The target is proteasome assembly chaperone 2 from Mortierellaceae, or possibly one domain of it: MMIKEPIDAESGTLPAFESTLVVAFPDVLMAGPKILLSSAHATSQGTSIPAWSHFCTTPVPTNKRSTASATTTAPSASSNRKKRAEENAIRYSAVPAGGIGLLTITIAPPTNEQSSYLCEAIVHQARVSGTKRIVLVAASNFSSKVQDTHIVQLHQEGLLGLAALPKNVSLGDHVLSTFLTLLTYIDIPTTALVHPAKKGTNLRETRTIIESLTRALGMAIGGPASAEFSSDKAFNYNTSTSEEEASVESMMYL

The starting binder is a nanobody: QVQLVESGGGLVQAGGSLRLSCAASGFTPDFFYARWYRQAPGKEREWVAAIFLLLGFTYYADSVKGRFTISRDNAKNTVYLQMNSLKPEDTAVYYCNVVGRGASGRGSEYWGQGTQVTVSA

Modelled complex:
Amino acid sequence: MMIKEPIDAESGTLPAFESTLVVAFPDVLMAGPKILLSSAHATSQGTSIPAWSHFCTTPVPTNKRSTASATTTAPSASSNRKKRAEENAIRYSAVPAGGIGLLTITIAPPTNEQSSYLCEAIVHQARVSGTKRIVLVAASNFSSKVQDTHIVQLHQEGLLGLAALPKNVSLGDHVLSTFLTLLTYIDIPTTALVHPAKKGTNLRETRTIIESLTRALGMAIGGPASAEFSSDKAFNYNTSTSEEEASVESMMYL
Amino acid sequence: QVQLVESGGGLVQAGGSLRLSCAASGFTPDFFYARWYRQAPGKEREWVAAIFLLLGFTYYADSVKGRFTISRDNAKNTVYLQMNSLKPEDTAVYYCNVVGRGASGRGSEYWGQGTQVTVSA
């Protein structure tokens, strides 16, 4: 069912985006988010977007939409970790060099409808901000004989020395897939950098995938801003940092 | 199986108004973007207006900004174009275009048959 009203502009407004927008959605390995969040600017200066973070973390209205979230229960370490993760589900950071913005989503919207709302909001904000190109990076759920980063180009050309994603291959990541679908019909030049991945990938293979994606991102961004991304920092980045910090703090008060 | 049917075109004098409708019938996928285009005789089809169907953000070509309003009624699967202060240069066949999620999760694009708008001096 479609929601009839837009999200309140004050509480749902995304920040003004830079000329180049780099976006990462939750992926099979959280590789995209790790690459973006491990940058010095995202680590120390990122801005949480609470209204969209809350919208995107509302439970799915199915039999799995959980009433187990006991909102009347006394605060706990688990409750504090969930609140922090939800508050930081969507973060934005500007990188001073190169006019680059980093938009990171670490909690997937529960439904396709919510994914569509988020995607419309991002594309709208890119248009009104005057964003000139969008770059996506993900360890995406798809199969390929090529175990390396693939490239998708919308409204522009160039392979950057990467394998093109075959036209008949569907990406299994519902938010990323929705976003690329919308951008097919919106005339913002877009580059998506996707590496095949699956759940259960071991740490050695995960490091290799992150190295490939980080290198591809550097090639796509180019210039001084490409130095912002480090595969070593990305691989070691804990995307549940807020939960880990909350857990340590809770133990301190026992 | 999706069919888009435009209506509301006709002949009107300069300064007048018309409201175009674009109704979707048949199987109704999740639509998320709609546009109006127009094509005058001997010219290429040009974009007129667009709307994000979920959040309601609207966009207009400079030539129609302030005179035309795109809107939607999602309960009726219908998109509208209110055209005010019409000028002879607005004379064209107007086409509705809708984008949605297809059965495979890939985007699907649908076009209406067009409706004639004629603005006399």

Numbering runs sequentially along each chain, with no antibody scheme. Every structure and binding outcome we discuss is a prediction, unsupported by any affinity measurement.

The site is largely helical. The nanobody's CDR2 lies against the target helix bearing S116, Y117, E120 and H124. CDR1 and CDR3 reach a second stretch, from target T178 to I186, and CDR3 also meets a loop at target K167. We compare each mutant with the parent sequence, meaning the best design up to that point.

## Mutant 1

F57G+R101Q is predicted to diminish binding sharply. In the parent, CDR2's F57 rests on target H124, while CDR3's R101 hydrogen-bonds to target S116 and T178. Glycine removes the ring, and glutamine gives up reach and charge. The mutant cannot be placed reliably, so we have no new contacts to read. The parent stays.

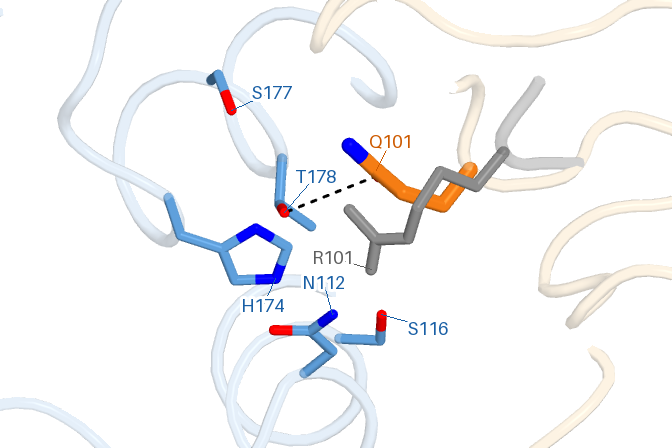
R101Q near target S116 and T178, with the old side chain gray, the new one orange and target residues blue. Only one of the repeated predictions is pictured each time, with dashes for its possible hydrogen bonds; a bond that most other predictions lack is treated as absent in the text.

## Mutant 2

F57H+R106Y is favored by the calculation. Histidine keeps a flat ring against target H124. In CDR3, R106 trades its hydrogen bond to the target K167 backbone for a tyrosine lying against V152 and K167, and binder R101 gains a bond to target S177. An aromatic ring plausibly suits valine and the hydrocarbon stem of lysine, though we cannot divide the credit. Both substitutions enter the parent sequence.

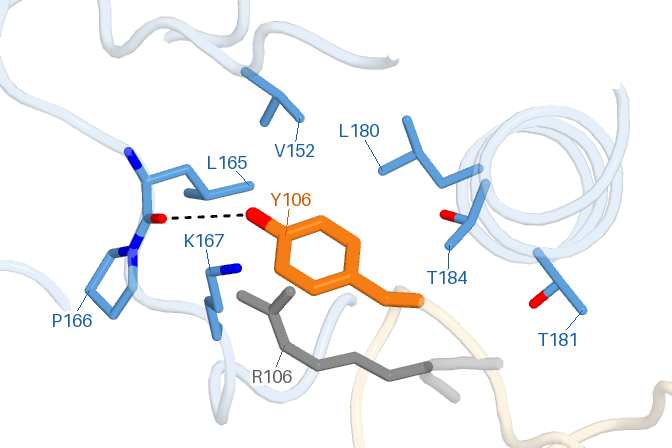
R106Y near target V152 and K167, with the old binder laid onto the new pose.

## Mutant 3

F32T+G102T+Y106R is a much poorer predicted binder. In CDR1, F32 sits against target S116, T181 and L182, whereas the smaller threonine only grazes the surface. Position 102 makes no lasting contact before or after. R106 bonds to target S170 but gives up tyrosine's contacts with V152 and K167, and the nanobody shifts. We keep the parent.

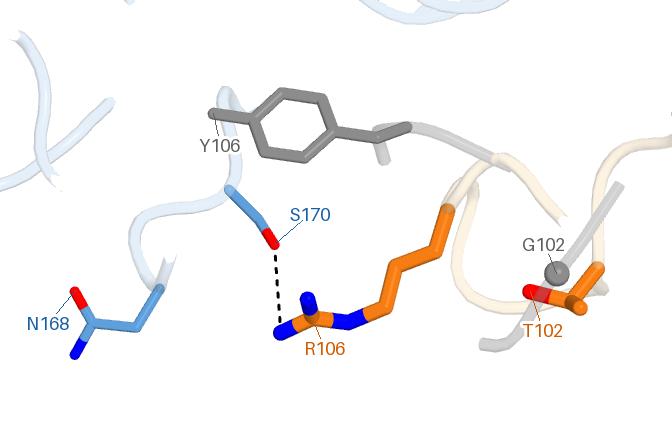
Y106R and G102T with target N168 and S170, the old binder overlaid on the new pose.

## Mutant 4

F52Y+Y59F+Y106M is expected to reduce affinity greatly, and we set it aside. CDR2's F52 nestles among target E120, V123, H124, L182 and I186; as the nanobody moves, tyrosine loses V123 and L182. F59 lacks the hydroxyl for a hydrogen bond to target H124, and M106 merely brushes target V169 and T181. Three contacts weaken together, so the cause is unresolved.

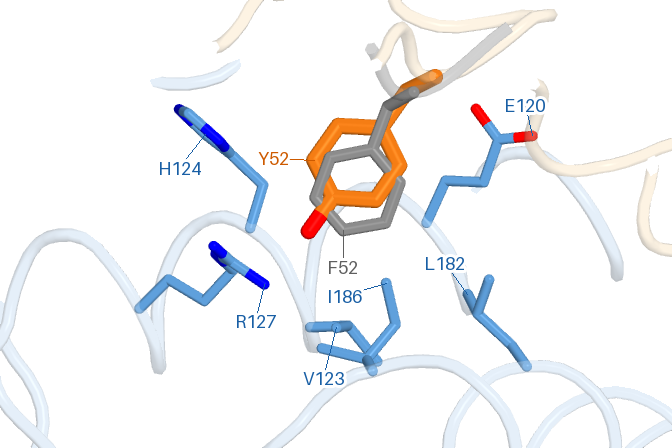
F52Y among target E120, V123, H124, L182 and I186.

## Mutant 5

The calculation strongly disfavors F32T+Y106R. Again the pose changes, T32 makes only glancing contact, and arginine fails to replace the snug fit of Y106, now skimming target K167, N168, S170 and T181. This is mutant 3 without G102T, so that substitution is not needed for the predicted loss. The parent stands.

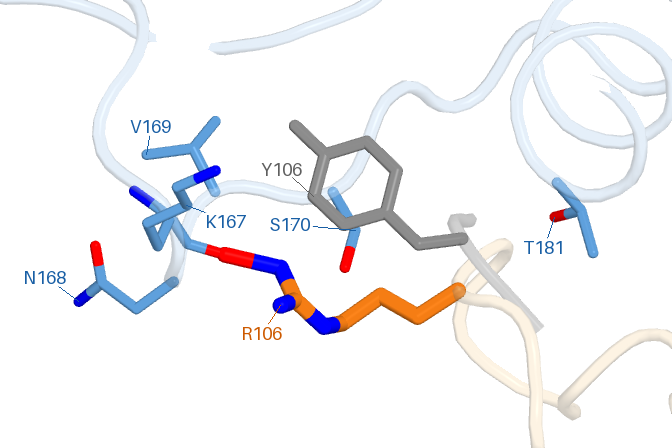
Y106R beside target K167, N168, S170 and T181, with the old binder superimposed on the new pose.

## Mutant 6

F32T+Y33L+G102T is predicted to boost binding. In CDR1, Y33 gives up a hydrogen bond to target R127, while leucine keeps I186 and adds Y185, both good hydrophobic partners. T32 and T102 touch the target only lightly, but binder A103 now meets target S170 and pairs backbones with L171.

F32T and G102T are therefore tolerable in this company, which casts suspicion on Y106R in mutants 3 and 5, although Y33L could be compensating. All three substitutions carry forward.

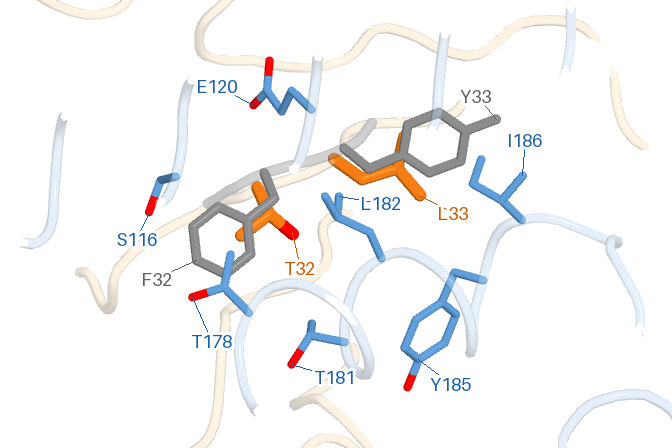
F32T and Y33L near target T181, L182, Y185 and I186.

## Mutant 7

H57S+R101Y+E109L is computed to be highly unfavorable. S57 hydrogen-bonds to target H124, and L109 lies against target Y185 as glutamate did. Tyrosine at 101 exchanges arginine's bond to target H174 for one to the T178 backbone. The binder shifts, and its A103 and G105 lose their backbone pairings with target L171 and T181, which may outweigh the new bonds. The parent is unchanged.

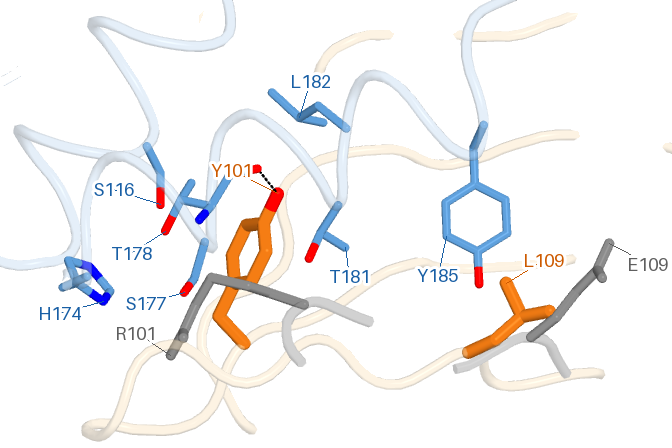
R101Y and E109L with target H174, T178, T181 and Y185.

## Mutant 8

G56D+G105M+G107L yields a far poorer predicted binder and is dropped. D56 loses glycine's light contact with target E120, perhaps through charge repulsion. In CDR3, G105 had backbone bonds to target T181 and T184; methionine instead lies against G172 and H174. L107 presses on target T181 and L182, where glycine hardly reached. The added bulk may displace a loop that needs to approach closely.

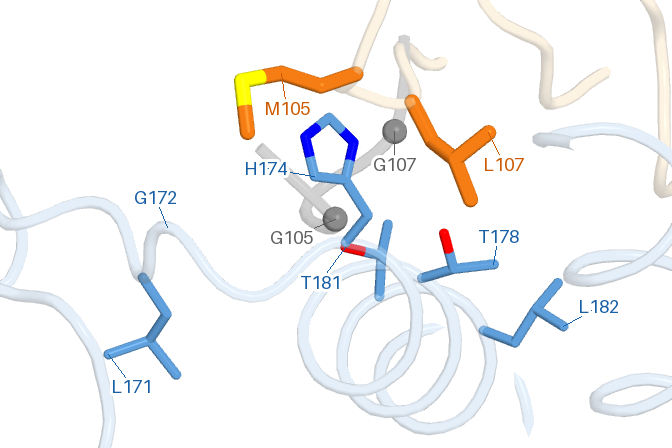
G105M and G107L near target G172, H174, T181 and L182, with the old binder placed on the new pose.

## Mutant 9

For T32F+R101Y, we expect much reduced affinity. F32 fits more fully than threonine against target T181, L182 and Y185, and Y101 leaves target H174 to lie on S116, T178 and T181. Yet the backbone pairings of binder A103 and G105 vanish again. Two rings around target T181 may crowd CDR3. We retain the parent.

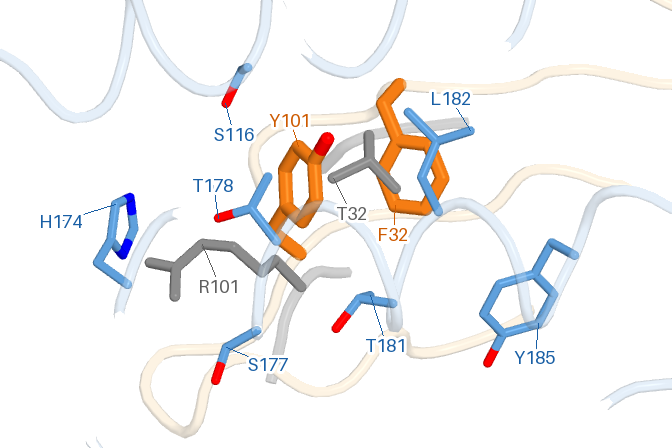
R101Y and T32F around target S116, T178, T181 and L182.

## Mutant 10

F52Y+S108F is heavily disfavored by the calculation. The parent's F52 occupies the largely hydrophobic patch around target V123, L182 and I186, while CDR3's S108 just brushes target Y185. No dependable complex emerges for the mutant, so contacts cannot tell us which substitution matters. Neither is kept.

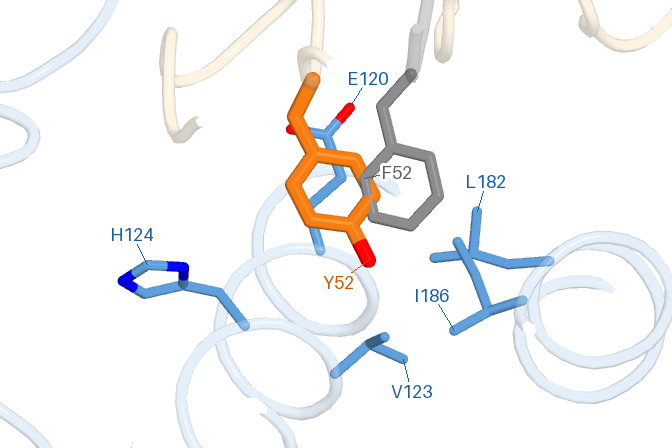
F52Y with target E120, V123, H124, L182 and I186.

## Mutant 11

With F52Y+A103V, predicted binding diminishes steeply, and the parent stays. Y52 keeps all five of phenylalanine's partners, and V103 keeps alanine's contact with target S170 and backbone bond to L171. The contacts do not explain this result. Still, all three F52Y mutants fare badly, suggesting a cost to burying a hydroxyl here, though it never appears alone.

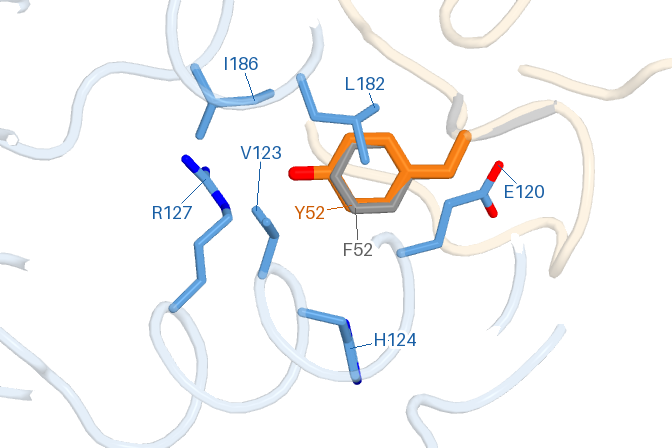
F52Y surrounded by target V123, H124, R127, L182 and I186.

## Mutant 12

R101Y+G105N is expected to enhance affinity. In an adjusted pose, Y101 replaces arginine's bond to target H174 with one to S116 and lies along T178 and T181. N105 keeps glycine's backbone pairing with target T181, and its amide bonds to the backbones of V169 and L171. Binder T32 and R35 also gain bonds, to target E120 and the Y185 backbone.

As in mutants 7 and 9, binder A103 loses its hold, but this time asparagine appears to secure the same target loop. The value of R101Y thus seems to depend on its neighbors. This pair joins the parent sequence.

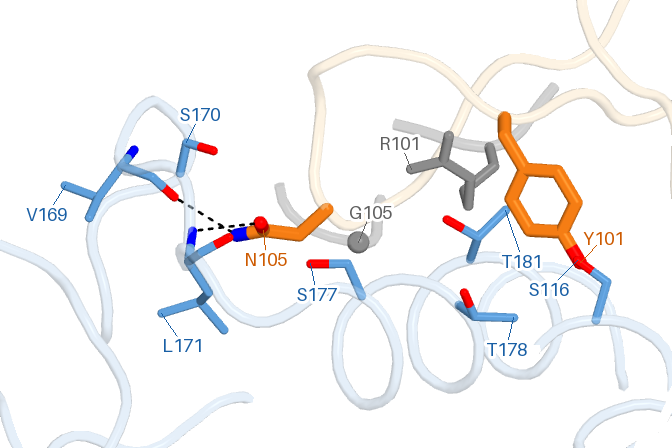
G105N and R101Y with target S116, V169, L171, T178 and T181.

## Mutant 13

N105D+Y106Q is computed to be very unfavorable. Aspartate resembles asparagine in shape, but its side chain cannot donate hydrogen bonds to backbone carbonyls. The network at 105 disappears, leaving faint contact with target H174 and S177. Q106 finds no steady partner, whereas tyrosine lay against target V152 and L180. The nanobody shifts, and we stay with the parent.

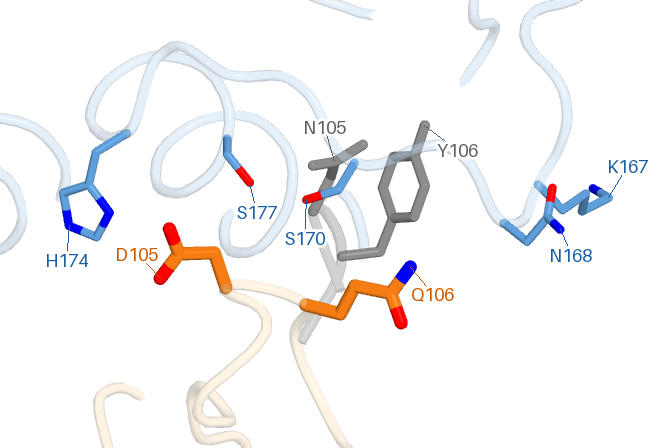
N105D and Y106Q near target K167, S170, H174 and S177, the old binder laid onto the new pose.

## Mutant 14

L54F+L55I is a poorer predicted binder. Both CDR2 positions keep their partners, including backbone bonds to target E120, and F54 adds target E113 and a bond to Y117. Elsewhere, however, binder L33 loses target L182, H57 its bond to H124, and Y106 its contact with L180. A local gain may come at the expense of the overall fit, so the leucines remain.

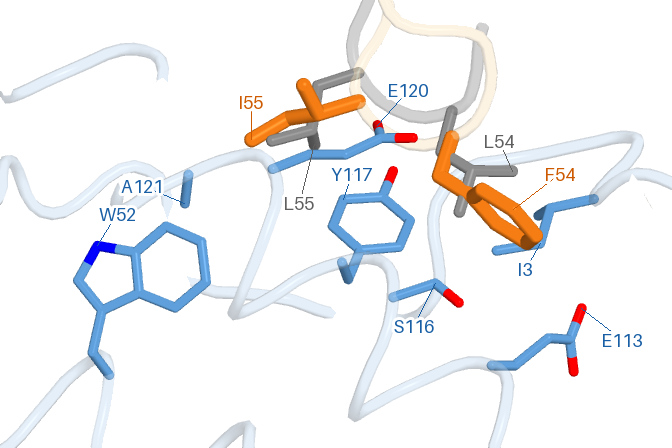
L54F and L55I against target W52, E113, Y117, E120 and A121.

## Mutant 15

L33K+N105G+S108T is predicted to diminish binding severely. Lysine puts a charge where leucine met target L182, Y185 and I186. Glycine removes the amide that held target V169 and L171, and threonine replaces a serine that scarcely met target Y185. The first two seem the likelier causes, but we have no trustworthy placement to check. The parent is retained.

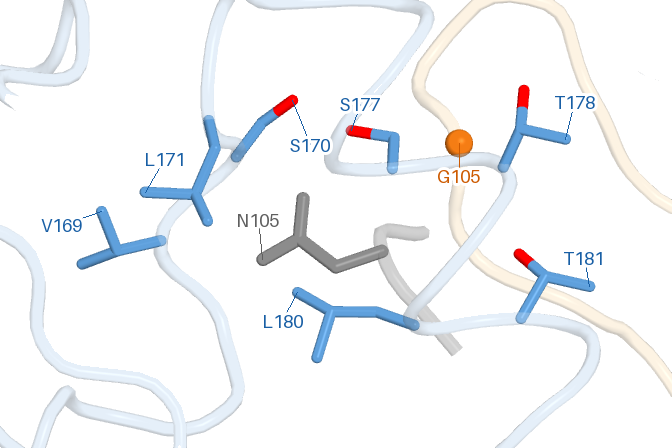
N105G near target V169, L171 and T181, with the mutant laid onto the parent's pose.

## Mutant 16

L55W+H57Y+Y106L is expected to reduce affinity by a wide margin. Tryptophan extends leucine's reach to target I7 and bonds to the Y117 backbone. But Y57 loses histidine's hydrogen bond to target H124, and L106 lets go of target V152 and L180. The binder moves, and CDR3 backbone bonds to target T181 break, plausibly outweighing the gains. None of these is adopted.

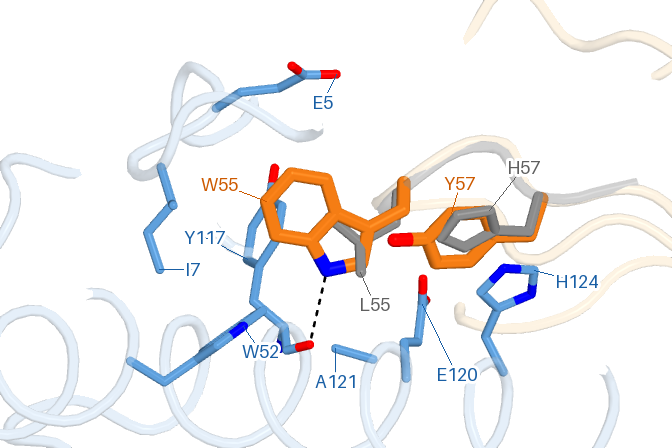
L55W and H57Y beside target I7, W52, Y117 and H124.

## Mutant 17

Y101W+S108F is strongly disfavored by the calculation. Tryptophan still covers target T178 and T181 but, lacking tyrosine's hydroxyl, loses S116. F108 engages target Y185 only as lightly as serine did. Binder L33 and Y106 also lose target L182 and L180, so the larger rings seem to buy nothing. The parent holds.

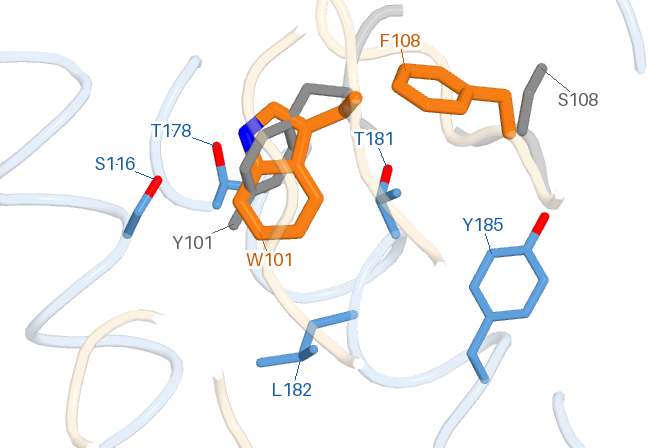
Y101W and S108F with target S116, T178, T181 and Y185.

## The resulting design

The best design overall is mutant 12: QVQLVESGGGLVQAGGSLRLSCAASGFTPDFTLARWYRQAPGKEREWVAAIFLLLGHTYYADSVKGRFTISRDNAKNTVYLQMNSLKPEDTAVYYCNVVGYTASNYGSEYWGQGTQVTVSA

It carries F32T+Y33L+F57H+R101Y+G102T+G105N+R106Y, has a confidently modelled interface, and is a far better predicted binder than the starting nanobody.

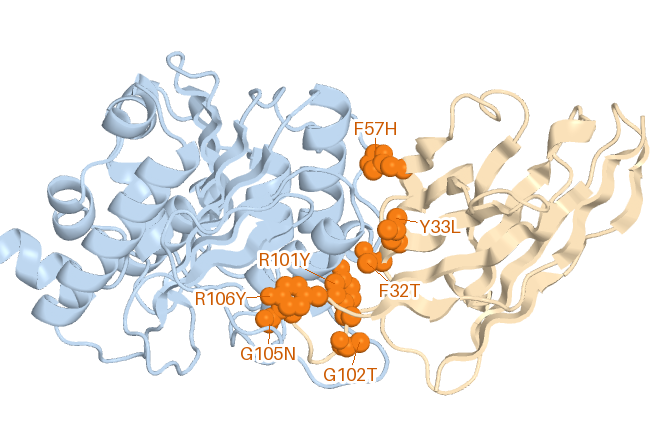
The whole final complex, with the target pale blue, the binder pale orange and side chains that differ from the start as orange spheres.

So what does this target want? Because substitutions always came in groups, our preferences for single positions are inferences. The predictions favor a hydrophobic center, with binder F52 against target V123, L182 and I186, and L33 beside it on Y185. Along the neighboring helix, they favor leucines at binder 54 and 55, with backbone bonds to target E120, and hydrogen-bonding rings, H57 and Y59, at target H124.

In CDR3, they favor Y101 reaching target S116, accompanied by a neutral amide at 105 that bonds to the backbone of target V169 and L171. They also favor tyrosine at 106, against target V152 and L180; every mutant that replaces it fares much worse.

The predictions argue against a hydroxyl on the ring at binder 52, charge at 33 or 105, and extra bulk at 32, 54, 55, 107 or 108. Above all, they disfavor designs that gain local contact while loosening CDR3's hold on the backbone around target L171 and T181.